Scientist: The target is a DUF982 domain-containing protein from Phyllobacterium, and the binder is a nanobody. What chemical problem does the site pose?

Colleague: A mixed one. The surface is mostly helical, with greasy side chains running between acids and bases, and beside it are loops with another acid and a histidine. A binder has to cover the grease while giving each nearby charge a suitable partner. Every statement about binding here is a prediction that rests on scoring a modelled interface, and the structures are computed too; nothing has been measured.

Scientist: These are the starting sequences, each numbered straight along its chain.

Target: MDDYRPFKIISVLRDGKSIGITSAYDAARYILEQWPEDAVGPKLETAKIILLKSLAHECSAAVARVAFVEGAKEAGIYIETSLRPPPTAKHGQRLGKRKPARRA

Starting nanobody: QVQLQESGGGLVQAGGSLRLSCAASGNTSSIIFTGWYRQAPGKEREFVAGIMRTLTAYADSVKGRFTISRDNAKNTVYLQMNSLKPEDTAVYYCAAKLEGESPLYWGQGTQVTVSS

Folding the sequences together gives this model.
């Protein structure tokens, strides 16, 4: 059973590193444990509601993903995902750091 | 595999307060989400507040007036409702999502009536 509601990876910036988030449960935990304290706003509040509703199976994981992305954009931590050729094995699954993925 | 028992509903004047309780028994260690929902006559059931670990979220209509909290020692989730308005009148339901189980578990509901 899909209790954690996995979705396509979202990358967020924390202390200069790209952190990947792959489920509604992990997104909710990230808000609880790792969210920048001064980065609150209406999109984050909406994301909290939608993420909890997704865990209750009241909306899709995809809807929760969109809500979390909007919260991350509002907070200035969202990293745009790019489709790049896989690097060597050391980077294949950690993607999205670096150079070109910039956020507004 | 949990049972949820709501209590604390009743009749209250506008501006007043009530505290709802949702006591859980059974496999309570597997609960990953607990929420309060409400349904007024002729309306769809709507989300009011939810809690996952210490993360809380509230519907816009109740923010600043309602507070959800949990007492792990008693396996009880509370909804403190302040500054009540007639539009808060509804049957309030507690629901829980358990890890490894598909359906939400629901309590039987408790009536809250706010008179003007």
């Amino acid at each position: 059973m899909d209790d954690y509601r996995p979705f396509k990876i979202i990358s967020v910036l924390r202390d200069g590193k790209s952190i990947g988030i792959t489920s509604a449960y992990d997104a909710a935990r990230y808000i609880l444990e790792q969210w920048p304290e001064d980065a609150v706003g209406p999109k984050l509040e909406t994301a909290k509601i939608i993420l909890l509703k997704s865990l209750a199976h009241e909306c899709s994981a995809a809807v929760a993903r969109v809500a979390f992305v909007e919260g991350a954009k509002e907070a200035g931590i969202y990293i745009e995902t790019s489709l790049r050729p896989p690097p060597t094995a050391k980077h294949g699954q950690r993607l999205g750091k670096r150079k070109p993925a910039r956020r507004a | 595999q949990v049972q949820l028992q709501e209590s604390g509903g009743g009749l209250v004047q506008a501006g007043g307060s009530l505290r709802l309780s949702c006591a859980a028994s059974g496999n309570t260690s597997s609960i990953i989400f607990t929420g309060w929902y409400r349904q007024a006559p002729g309306k769809e059931r709507e989300f009011v507040a939810g809690i996952m670990r210490t993360l809380t979220a509230y519907a816009d209509s109740v923010k600043g007036r309602f507070t959800i909290s949990r007492d792990n020692a008693k396996n009880t989730v509370y909804l403190q409702m302040n500054s009540l308005k007639p539009e808060d009148t509804a049957v309030y339901y507690c629901a829980a999502k358990l890890e490894g189980e598909s359906p939400l578990y629901w309590g039987q509901g408790t009536q809250v009536t706010v008179s003007s």

Colleague: On the target, the greasy helix residues include A28, I31, L32, I49, L52, L55 and A56. R29, E33, E45, K48 and K53 supply the charge, and D3, H57 and E58 sit in loops. In the starting model, the binder's CDR2 lies over the helices, with M52, R53, L55 and A57 in contact. CDR3 reaches D3 through K97 and G100. F33 in CDR1 covers the target's L52 and A56, while framework Y37 hydrogen-bonds to E58.

Scientist: The first variant carries two substitutions, L55S in CDR2 and L104A in CDR3. The binder's L55 packs against the target's A28, L32 and K48, and L104 against A56. What happens?

Colleague: The modelled interface deteriorates sharply, so the baseline remains the starting design. No trustworthy placement emerges, so there are no new contacts to read. A likely reason is that both substitutions remove greasy bulk from a greasy surface, but their effects can't be separated.

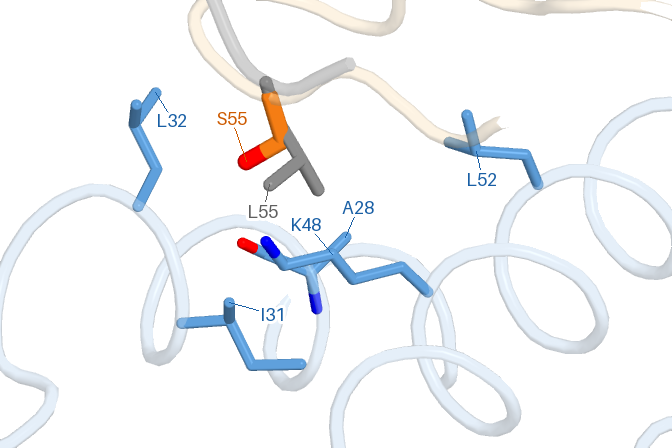
L55S laid onto the earlier design's pose, with the old side chain gray, the new one orange and the target's A28, I31, L32, K48 and L52 blue. Only one of the repeated predictions is pictured each time, with dashes for its possible hydrogen bonds; a bond that most other predictions lack is treated as absent in the text.

Scientist: Next, L55V together with G100R. L55 has the same contacts as before, and G100 in CDR3 makes a backbone hydrogen bond to the target's D3.

Colleague: Binding is predicted to be badly impaired, and the baseline is unchanged. Again the model settles on no reliable pose. Valine is still greasy but shorter than leucine, and arginine puts a large side chain where glycine had none. Either could be responsible.

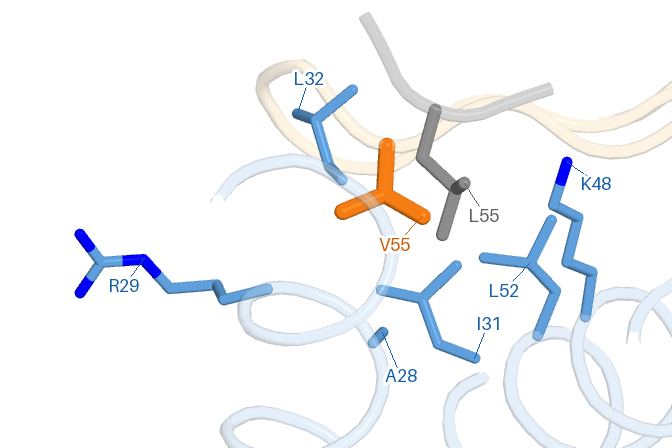
L55V, shown with the target's A28, R29, I31, L32, K48 and L52.

Scientist: Now T56G in CDR2 with K97R in CDR3. T56 only grazes the target's K48, while K97 forms a salt bridge with D3.

Colleague: This variant is predicted to improve binding by a wide margin, and it becomes the baseline. R97 keeps the salt bridge and adds hydrogen bonds to H57 and to the backbone of D3 and L55, all on the target. It also packs against L55, A56 and H57. E99 now packs on D3 despite their like charges and leaves Y4, and R53 no longer packs on L32. Arginine probably helps by keeping the positive charge while offering more hydrogen bonds, but G56 arrives with it, so the gain can't be assigned to either.

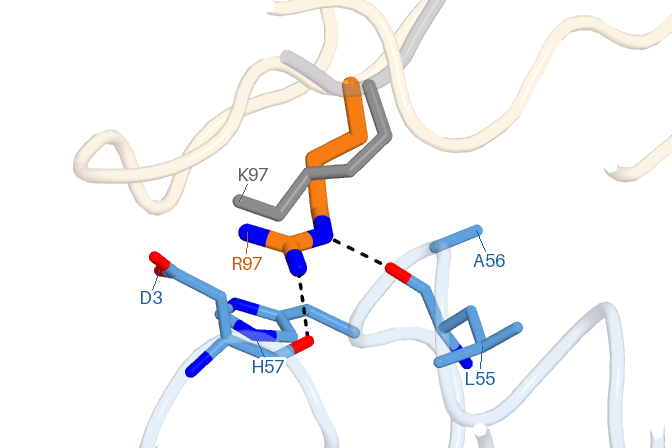
K97R, shown with the target's D3, L55, A56 and H57.

Scientist: From that baseline, G56L and S102F. G56 grazes the target's K48. S102, in CDR3, hydrogen-bonds to H57, through its backbone among other contacts.

Colleague: The modelled interface falls apart, with no dependable pose, and the baseline stays. Both substitutions add greasy bulk, and phenylalanine's side chain can't hydrogen-bond to H57 as serine's can. That may matter, but the pair leaves the cause open.

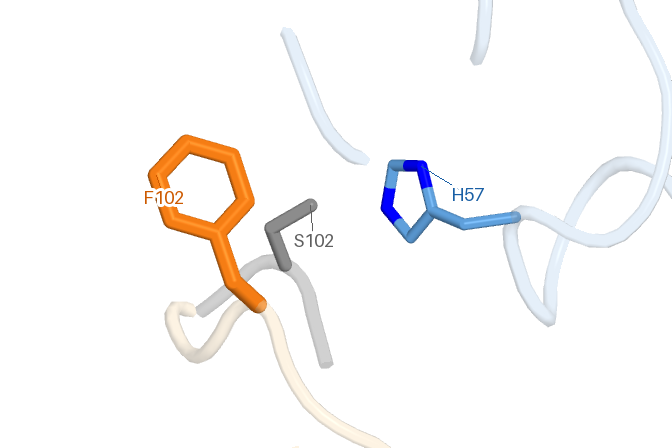
S102F, shown with the target's H57.

Scientist: M52F comes alone. M52, in CDR2, packs on the target's Y25, A28, R29, L52 and L55.

Colleague: The interface improves in the model, and F52 joins the baseline. It covers the same five residues, while its neighbour R53 gains a hydrogen bond to Y25 and packs on L32 again. An aromatic ring plausibly suits this patch, which is greasy and includes a tyrosine.

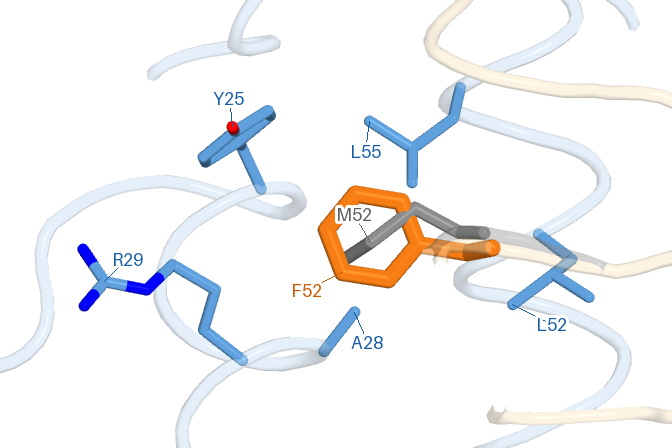
M52F, shown with the target's Y25, A28, R29, L52 and L55.

Scientist: The next pair is R53K and G100A. R53 forms a salt bridge with the target's E33, hydrogen-bonds to Y25, and packs on L32 and on R29, whose charge it shares. G100 still holds D3 through its backbone.

Colleague: Predicted binding is severely impaired, so the baseline keeps both old residues. K53 retains only the packing on L32, and A100 merely grazes Y4, without the hydrogen bond to D3. Lysine has the same charge as arginine but fewer ways to hydrogen-bond, which may be part of the loss.

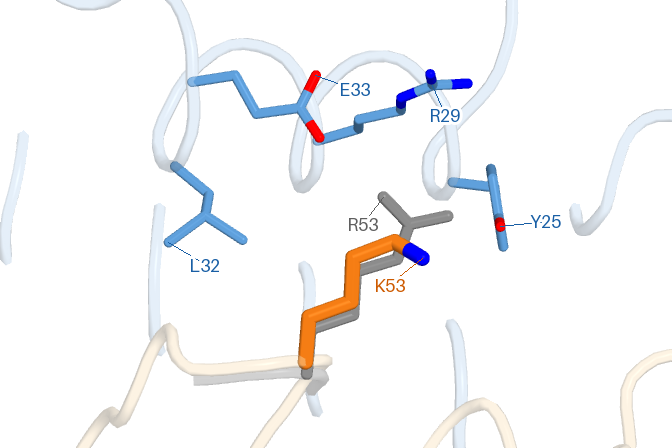
R53K, shown with the target's Y25, R29, L32 and E33.

Scientist: I32V is a small trim in CDR1. I32 packs on the target's D3 and Y25.

Colleague: The prediction hardly moves, and the baseline keeps I32. V32 has no lasting contact with the target, so the packing that I32 provides probably counts for little in the model.

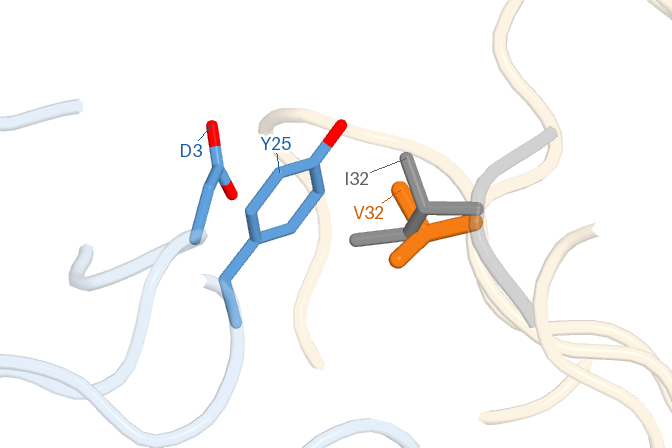
I32V, shown with the target's D3 and Y25.

Scientist: F33Y is paired here with F52L. F33 packs on the target's L52 and A56, and F52 covers Y25, A28, R29, L52 and L55.

Colleague: The modelled interface deteriorates heavily, and the baseline holds. No pose can be relied on. Leucine is greasy but shorter than either phenylalanine or the original methionine, so it may cover too little. From this variant alone, though, Y33 could equally be at fault.

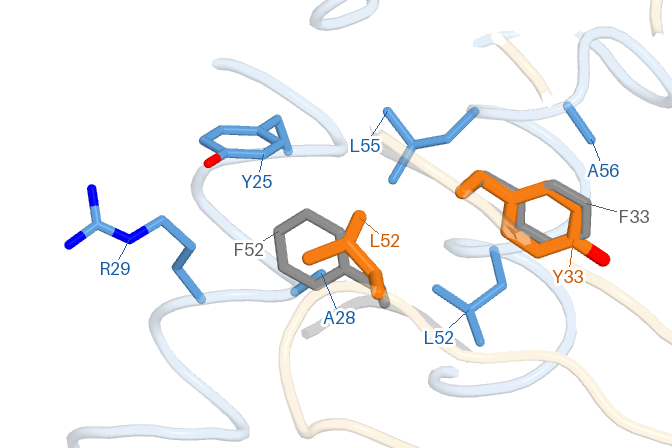
F52L and F33Y, shown with the target's Y25, A28, R29, L52, L55 and A56.

Scientist: G100A now stands by itself. Does one methyl group matter, given the backbone hydrogen bond to the target's D3?

Colleague: It is predicted to impair binding, though less drastically than when it came with R53K. The baseline keeps G100. A100 still makes the backbone hydrogen bond to D3, so the contacts don't explain the loss.

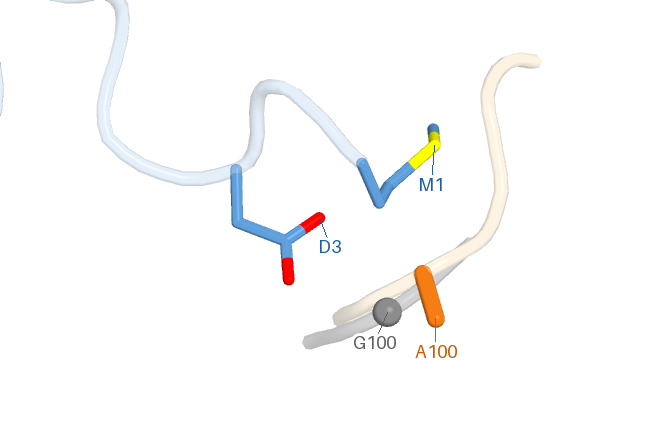
G100A, shown with the target's M1 and D3.

Scientist: F33Y returns, this time with R97A. F33 packs on the target's L52 and A56. R97 has its salt bridge to D3, hydrogen bonds to the backbone of D3 and L55, and packing on D3, A56 and H57.

Colleague: The two versions come out level, and the baseline doesn't change. Y33 packs on L52 and A56 just as F33 does. A97 only brushes L55 and A56, and I32 loses its packing on D3. Losing so much contact at no predicted cost is surprising. Either Y33 compensates or R97's contacts are worth less than they look, and this pair can't say which.

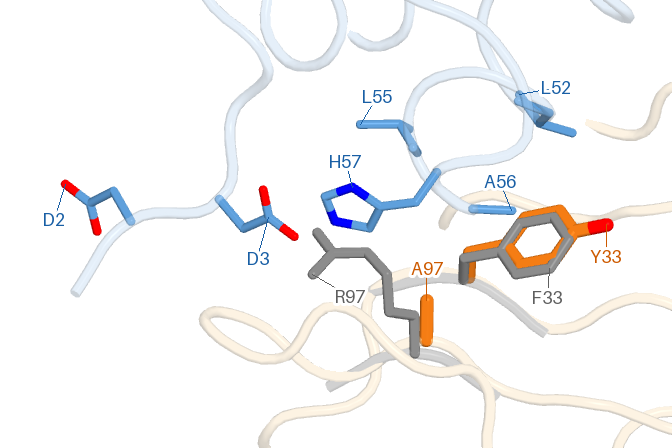
R97A and F33Y, shown with the target's D2, D3, L52, L55, A56 and H57.

Scientist: Two CDR3 substitutions follow, G100I and S102L. G100's backbone bonds to the target's D3, and S102 hydrogen-bonds to H57.

Colleague: Predicted binding worsens greatly, and the baseline survives. I100 packs on Y4 instead of bonding to D3, and L102 finds no steady partner. Farther off, I32 loses D3, and the binder's L55 loses A28 and L32. Greasy side chains seem a poor exchange for these polar contacts, though the two effects are mixed.

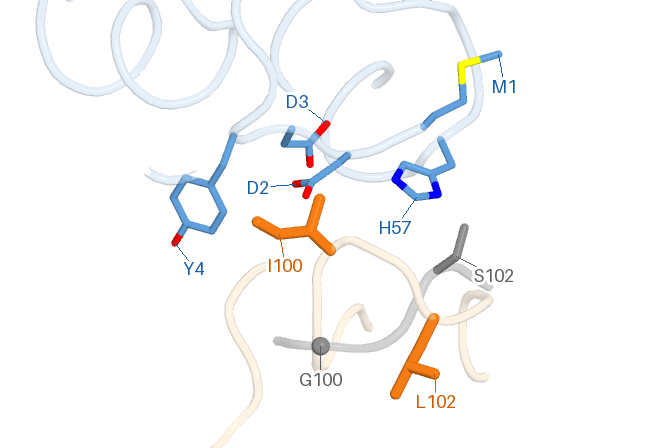
G100I and S102L, with the old binder laid onto the new pose, shown with the target's M1, D2, D3, Y4 and H57.

Scientist: I51V is a single substitution in CDR2. I51 only skims the target's L52.

Colleague: Even so, the modelled interface deteriorates markedly, and I51 stays in the baseline. V51 skims L52 in the same way, and A57 gains packing there. The losses are next door: F52 no longer packs on R29, and R53 loses both its hydrogen bond to Y25 and its packing on R29. The smaller side chain may let its neighbours shift.

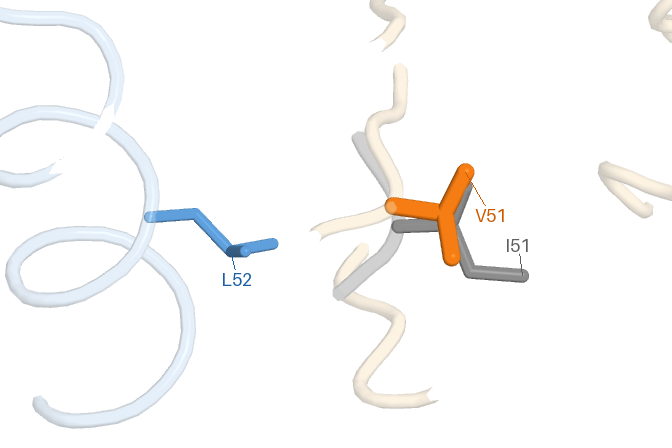
I51V, shown with the target's L52.

Scientist: G56R is next, also alone. G56 has only faint contact with the target's K48 and L52.

Colleague: The prediction is much poorer binding, so the baseline retains glycine. R56 barely meets K48, and R53 again loses its hydrogen bond to Y25 and its packing on R29. A large side chain here probably disturbs the loop more than it helps.

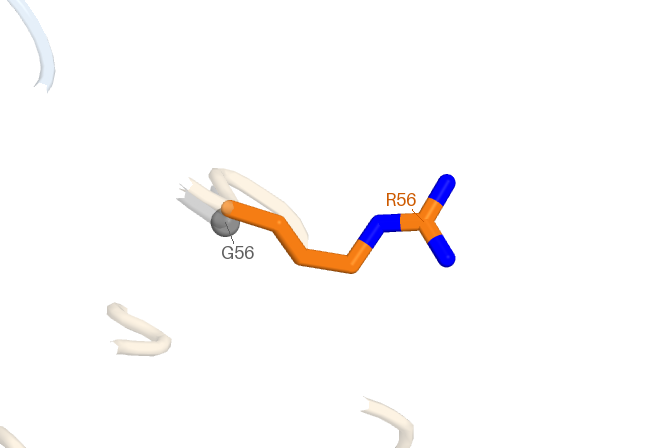
G56R, with no target residue close enough to be drawn.

Scientist: And G56T, which restores the starting residue at that position? G56's contacts are the same faint ones.

Colleague: The interface again scores far below the baseline, which keeps G56. T56 grazes L52, and A57 gains packing on it, but F52 loses that same residue. R53 loses its packing on R29 and its salt bridge with E33. Since threonine is much smaller than arginine, the site seems to disfavour even a modest side chain. This also hints that T56G contributed to the earlier gain with K97R.

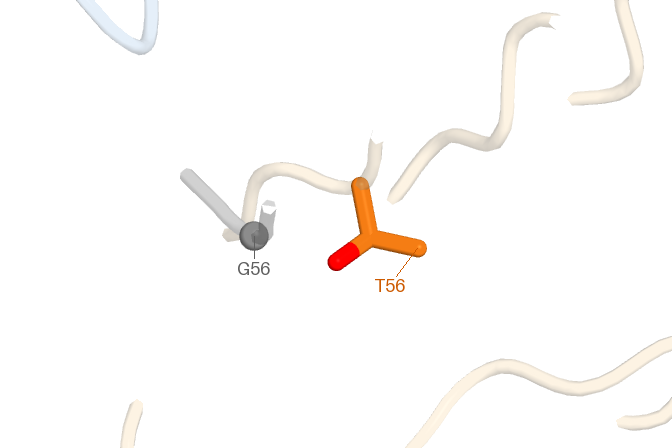
G56T, with no target residue close enough to be drawn.

Scientist: L55F is paired with S102L. The binder's L55 packs on the target's A28, I31, L32 and K48, and S102 hydrogen-bonds to H57.

Colleague: Binding is predicted to suffer badly, and the baseline is kept. F55 holds A28, I31 and K48 and picks up L52, but loses L32. L102 packs on H57 without hydrogen bonds. A57 gains L52, while R53 loses its packing on R29. Leucine's side chain can't replace serine's hydrogen bonding, which may contribute, but F55 isn't cleared either.

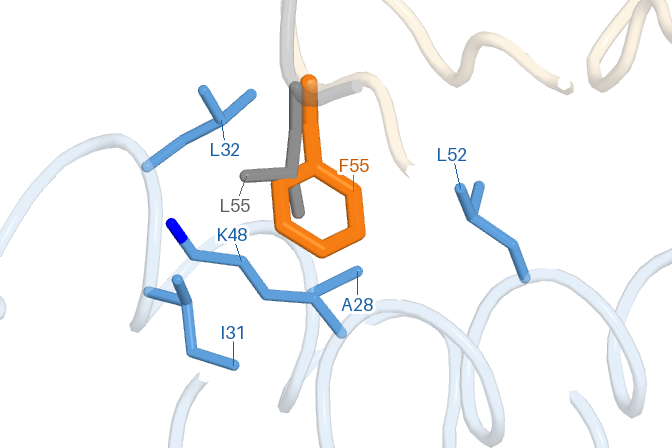
L55F, shown with the target's A28, I31, L32, K48 and L52.

Scientist: F33Y appears once more, now with L98V in CDR3. F33 packs on the target's L52 and A56, and L98 has slight contact with D3.

Colleague: The modelled interface improves, and the pair enters the baseline. Y33 packs on the same two residues, and V98 touches D3 as lightly as L98 did. The listed contacts therefore don't explain the gain, and neither substitution can claim it.

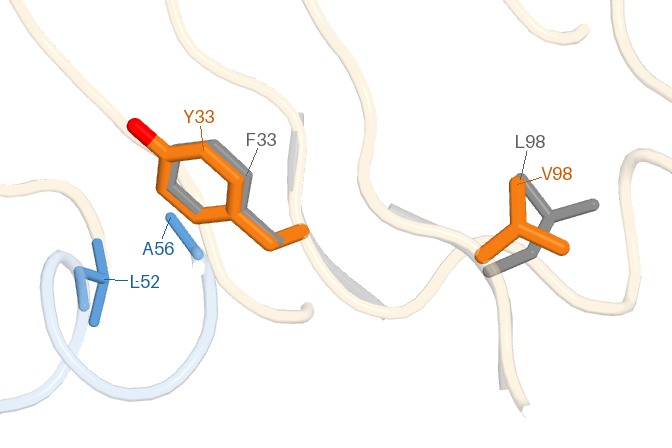
F33Y and L98V, shown with the target's L52 and A56.

Scientist: Which design is the best overall?

Colleague: The current baseline, with F33Y, M52F, T56G, K97R and L98V. It is predicted to bind far better than the starting design.

Best design: QVQLQESGGGLVQAGGSLRLSCAASGNTSSIIYTGWYRQAPGKEREFVAGIFRTLGAYADSVKGRFTISRDNAKNTVYLQMNSLKPEDTAVYYCAARVEGESPLYWGQGTQVTVSS

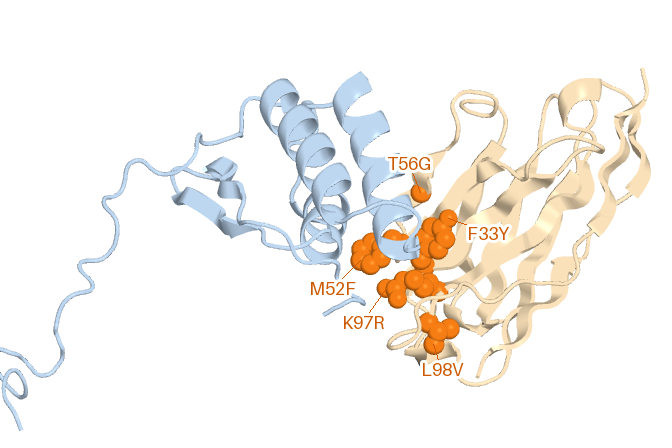
The whole final complex, with the target pale blue, the binder pale orange and the side chains that differ from the start as orange spheres.

Scientist: What does this target want from a binder?

Colleague: The predictions favor a greasy CDR2 centre with one well-placed positive charge. Position 52 wants a large, flat aromatic: F52 beats methionine on its own, and leucine is suspect because F33Y, its partner in that failure, is tolerated in two other pairs. Position 55 seems to want leucine, since serine, valine and phenylalanine all accompany large losses, though always beside a second substitution. R53 answers E33 and Y25, and lysine looks like a weak substitute: with G100A it does worse than G100A does alone.

Scientist: And the positions with little contact of their own?

Colleague: They still matter. Keep glycine at 56, where arginine and threonine each fail alone, and isoleucine at 51, where even valine costs a lot. In CDR3, keep G100: alanine alone does harm, and larger residues appear only in failing pairs. A small polar serine at 102 suits H57, and greasy replacements there always coincide with heavy losses, though never in isolation. An arginine at 97 matches D3 on paper, but its real weight is unsettled, because R97A with F33Y costs nothing. Position 33 accepts either aromatic against L52 and A56, and I32 can be trimmed. Above all, avoid bulk at the glycines and avoid giving up greasy cover over the helices.